User: The target is a DUF982 domain-containing protein from Labrys, possibly a single domain of it: MDDKKLWSCPVRFETGLGQYRTIADTEDAIRFMASNWPTVGGEAHESAQQICIEALEGYVPADDARDAFIEACCEARIIVMSSA
The starting antibody Fv is: VH: DVQLQESGPSLVKPSQTLSLTCSVTGDSVSSGAWSWIRKFPGNRLEYMGFVNYEGSTYYNPSLKSRISITRDTSKNQYYLDLNSVTTEDTATYYCANNGGKYWGQGTLVTVSA VL: DIVLTQSPATLSVTPGNSVSLSCRASQSVLLLLHWYQQKSHESPRLLIKYSDELESGIPSRFSGSGSGTDFTLSINSVETEDFGMYFCQQRLSRPYTFGGGTKLEIK
What is the site like?

Advisor: Numbering sequentially along each chain, VL meets the target's helical residues E27, I30, R31, A34 and I53. VH meets the loop from G58 to P61, and both chains reach the helix end at L56 and E57. All structures and binding outcomes here are computed predictions, not measurements.

User: What does a trial of VH F50->T, VL S93->N and VL R94->E do?

Advisor: The calculation strongly disfavors it, so the start remains the running best. Originally, VH F50 rests on target G58, VL S93 hydrogen-bonds to E27 and R31, and VL R94 to the L56 backbone. The variant has no reliable pose. Reversing a charge near an acidic surface may hurt, but no substitution is isolated.

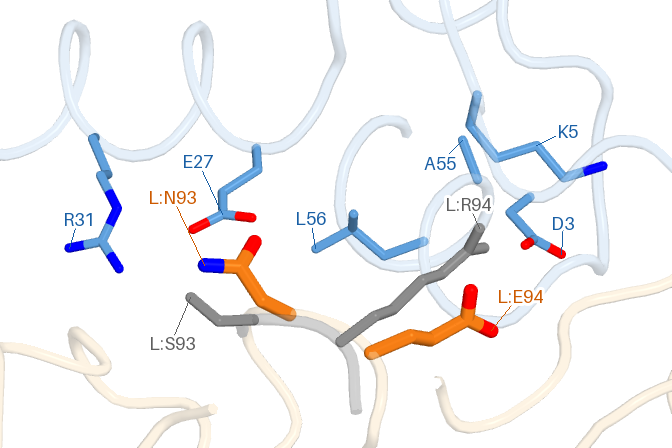
VL R94->E and S93->N are overlaid on the earlier pose near target E27, R31 and L56, with old side chains gray, new ones orange and target residues blue. These views use one predicted model apiece and draw its polar contacts as dashes; some don't hold up in repeat predictions, and the text doesn't count them.

User: What about VH T57->A, in CDR-H2?

Advisor: This is more likely to bind, by the model, and becomes the running best. Threonine only grazes target M1, whereas alanine makes backbone-to-backbone hydrogen bonds with M1 and D3. VH F50 and N52 also reach D3, though N52 loses its bond to G58. Removing the branched side chain probably lets the backbones approach.

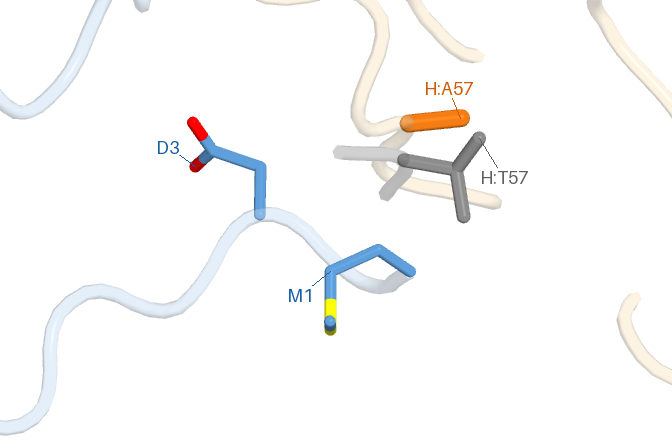
VH T57->A is shown with target M1 and D3.

User: And VH N98->R, in CDR-H3?

Advisor: By the model, it is far less likely to bind. Asparagine hydrogen-bonds to the target's E57 backbone, while arginine yields no dependable pose. The longer side chain may not fit a spot suited to a short polar group.

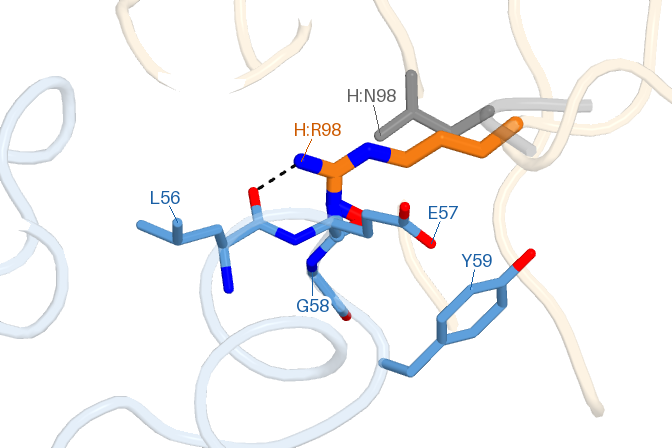
VH N98->R is shown with target L56, E57, G58 and Y59.

User: How do VH S56->F, VL Y50->F and VL Y96->L fare?

Advisor: The calculation rates them about level with the running best, which stays. VH position 56 trades target M1 and D3 for K5, with which VH E54 gains a salt bridge. VL F50 keeps I53 but lacks the hydroxyl that bonded to E57, and VL L96 loses the bond to L56. Gains and losses may cancel.

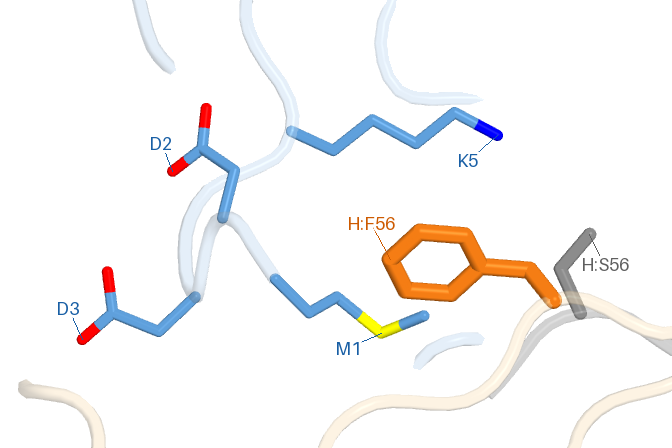
VH S56->F is shown with target M1, D2, D3 and K5.

User: Suppose VH Y53->W, VH N98->R and VL L92->H come together?

Advisor: That set is heavily disfavored by the calculation, with no trustworthy pose. In the running best, VH Y53 lies against target Y59, V60 and P61, and VL L92 against E27, I30 and R31. VH N98->R does similar damage alone, so this says little about the other substitutions.

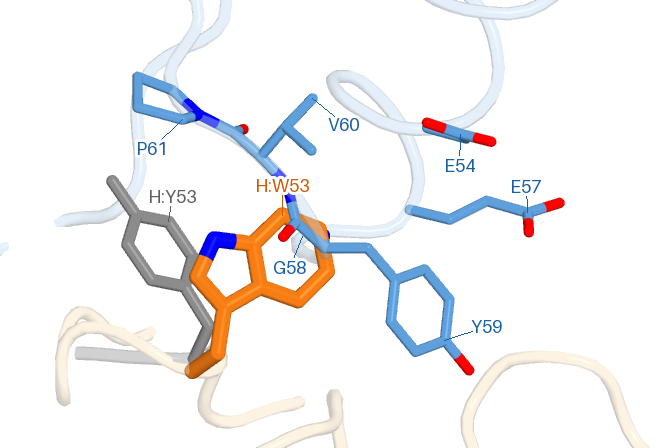
VH Y53->W is overlaid on the earlier pose beside target G58 to P61.

User: What happens with VH S56->T?

Advisor: Predicted binding is essentially unchanged. Serine touches target M1 and D3, while threonine only brushes M1, suggesting those contacts contribute little.

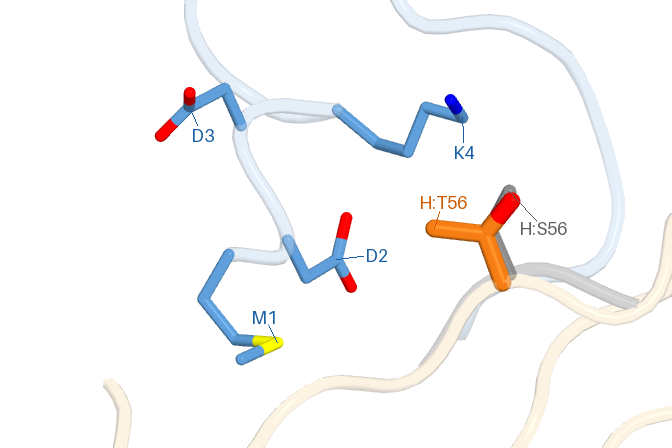
VH S56->T is shown with target M1 to K4.

User: And VH S56->R?

Advisor: The calculation has no clear preference, so serine stays. Arginine lies against target M1 and D2, but forms no salt bridge despite the nearby aspartates.

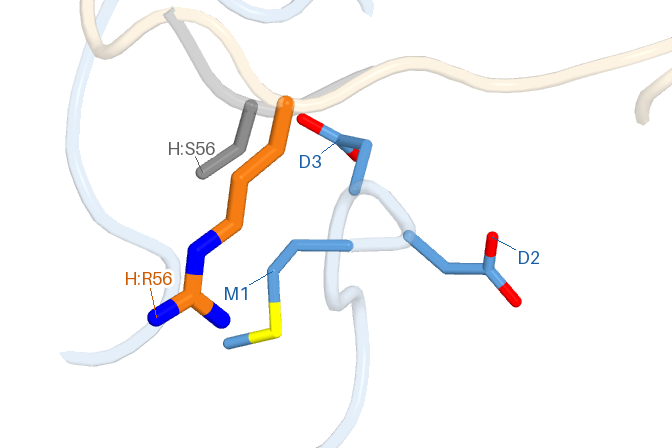
VH S56->R is shown with target M1, D2 and D3.

User: What of VH G32->R, VL S93->Y and VL Y96->F?

Advisor: The model makes this variant much less likely to bind. Beforehand, VH G32 skims target Y59, VL S93 bonds to E27 and R31, and VL Y96 to the L56 backbone. Afterwards, no convincing pose emerges. Replacing small residues with bulky ones could crowd the interface, though the cause is not isolated.

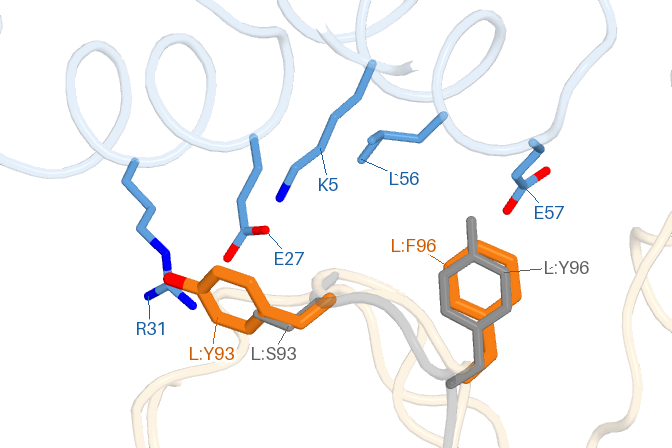
VL S93->Y and Y96->F are overlaid on the earlier pose near target E27, R31 and L56.

User: How does VH F50->Q compare?

Advisor: It is disfavored by the calculation. The ring sits against target D3, E57 and G58, which glutamine scarcely reaches. VL L92 also loses I30, and VL S93 its bond to R31, so the ring may help seat both chains.

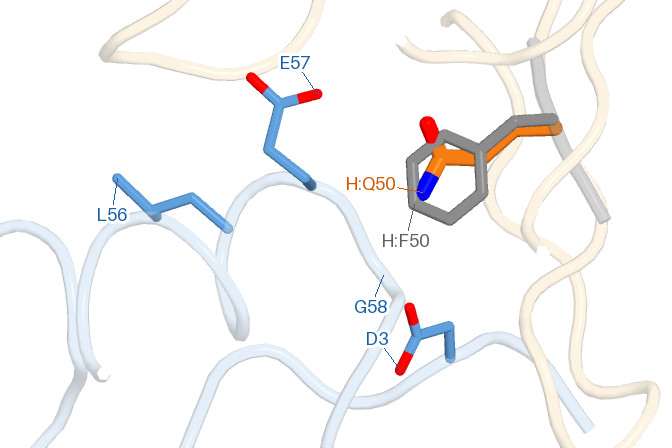
VH F50->Q is shown with target D3, L56, E57 and G58.

User: What does VH G99->R do in CDR-H3?

Advisor: The calculation favors it, making it the running best. Glycine offers only a backbone hydrogen bond to target Y59. Arginine lies along Y59 and forms a salt bridge with E57, while VH A33 gains a backbone bond to Y59. Its long, positively charged side chain seems to suit an aromatic ring beside an acid.

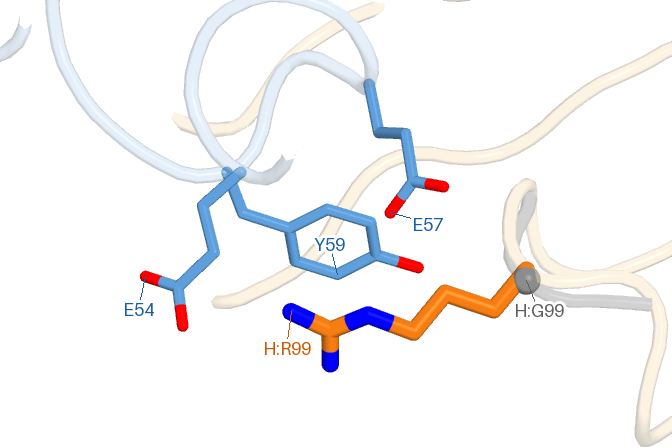
VH G99->R is shown with target E54, E57 and Y59.

User: And VH A33->G, in CDR-H1?

Advisor: It is about as likely to bind, by the model, so alanine stays. Packing against target G58 and Y59 gives way to a backbone-to-backbone bond with G58, apparently an even trade. The hydrogen bond to Y59 persists.

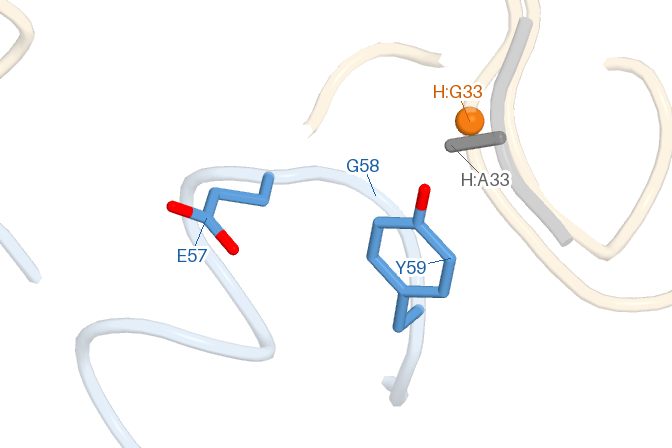
VH A33->G is shown with target E57, G58 and Y59.

User: What about VH Y53->F?

Advisor: The prediction hardly moves, and tyrosine is kept. Phenylalanine preserves the backbone bond to target G58 and covers Y59, V60 and P61, so the hydroxyl looks dispensable. VL R91 loses its salt bridge to E57 without evident cost.

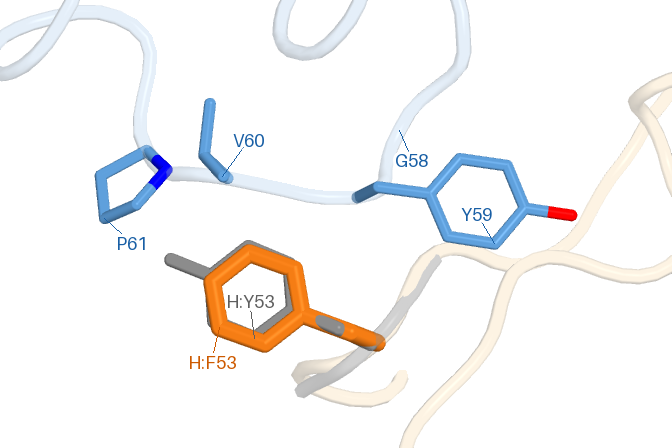
VH Y53->F is shown with target G58, Y59, V60 and P61.

User: And VH S56->D?

Advisor: The calculation neither favors nor disfavors it. Aspartate keeps serine's contacts with target M1 and D2 but drops D3. With either charge tolerated, this position appears permissive.

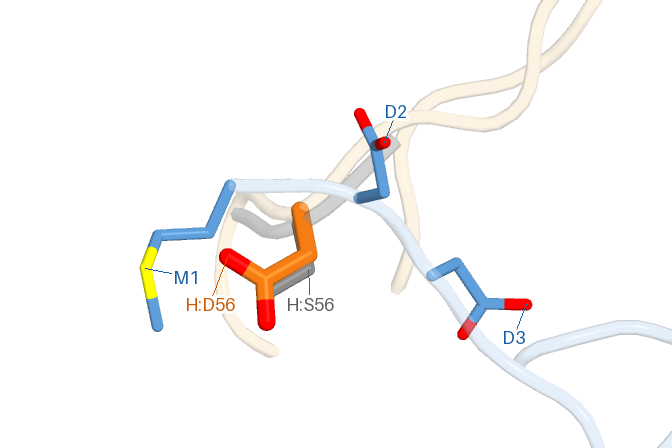
VH S56->D is shown with target M1, D2 and D3.

User: What if VH A57->T restores the starting residue?

Advisor: Binding becomes far less likely, by the model. The backbone bonds to target M1 and D3 vanish, leaving a faint touch on D2. The pose shifts, and VH Y53 loses its backbone bond to G58. A new salt bridge from VH E54 to K5 does not compensate, supporting the idea that position 57 needs a small side chain.

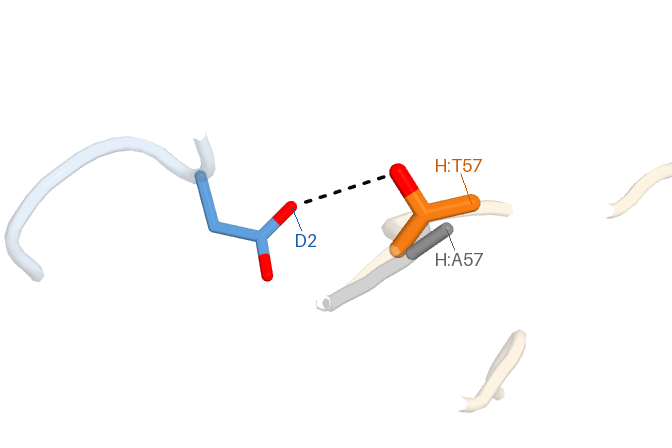
VH A57->T is shown near target D2, with the old binder overlaid on the new pose.

User: How does VH F50->Q fare with VH R99 present?

Advisor: Here the calculation puts it roughly even with the running best, and phenylalanine stays. Glutamine again only grazes target D3, E57 and G58, and VL loses contacts with I30, R31 and L56. The contacts do not explain why the earlier penalty disappears.

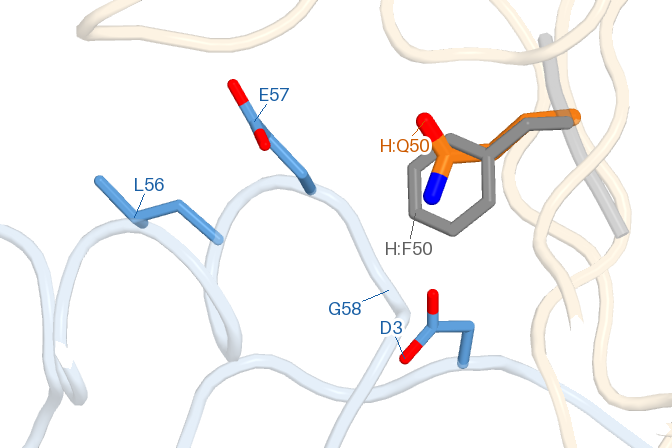
VH F50->Q is shown beside target D3 and L56 to G58.

User: What about VH A33->G, VH Y53->W and VL Y96->F?

Advisor: Together they are more likely to bind, by the model, and become the running best. VH G33 bonds to the target's G58 backbone, VH W53 spreads a larger ring over Y59, V60 and P61, and VL F96 packs against L56 instead of hydrogen-bonding to it. VH R99 gains a backbone bond to Y59 but loses its E57 salt bridge. VL R94 gains a bond to A55, while VL Y50 and S93 lose theirs to E57 and R31. No single substitution can take the credit, and VH A33->G alone is neutral.

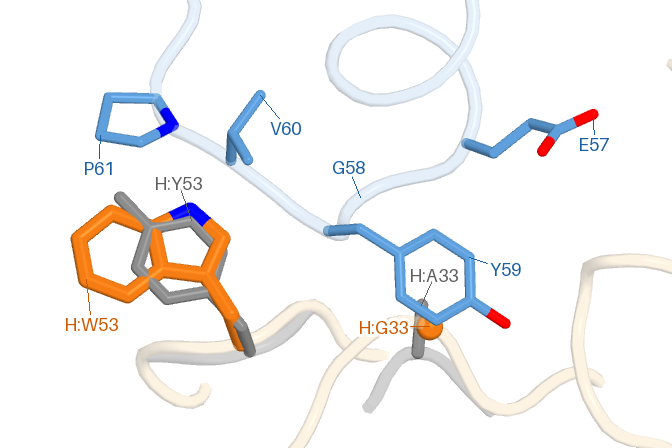
VH Y53->W and A33->G are shown with target E57 to P61.

User: Which design is best overall?

Advisor: That one, which the calculation strongly favors over the start, with a confidently predicted interface. It carries VH A33->G, Y53->W, T57->A and G99->R, plus VL Y96->F: VH: DVQLQESGPSLVKPSQTLSLTCSVTGDSVSSGGWSWIRKFPGNRLEYMGFVNWEGSAYYNPSLKSRISITRDTSKNQYYLDLNSVTTEDTATYYCANNRGKYWGQGTLVTVSA VL: DIVLTQSPATLSVTPGNSVSLSCRASQSVLLLLHWYQQKSHESPRLLIKYSDELESGIPSRFSGSGSGTDFTLSINSVETEDFGMYFCQQRLSRPFTFGGGTKLEIK

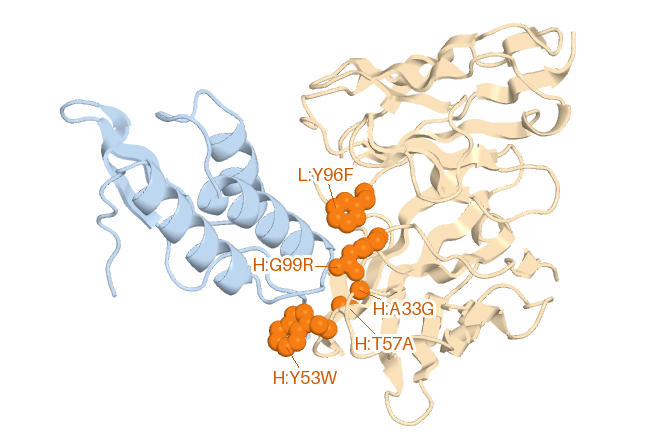
The final complex shows the target in pale blue, the binder in pale orange and side chains that differ from the start as orange spheres.

User: What does this target want from a binder?

Advisor: The predictions favor close backbone pairing, with alanine at VH 57 against target M1 and D3, and a small residue at VH 33 against G58 and Y59. Around the target's loop, they favor an aromatic at VH 53, asparagine at VH 98, arginine at VH 99 and, less consistently, phenylalanine at VH 50. VH 56 tolerates varied chemistry.

In VL, the favored design keeps L30, L32, Y50 and L92 against the helices, small polar S93 at E27, and positive R91 and R94 at E57 and D3, with F96 on L56, though none is tested alone. The predictions argue against threonine at VH 57 and arginine at VH 98. Bulk at VH 32 or VL 93 and an acid at VL 94 are suspect, but appear only in disfavored combinations.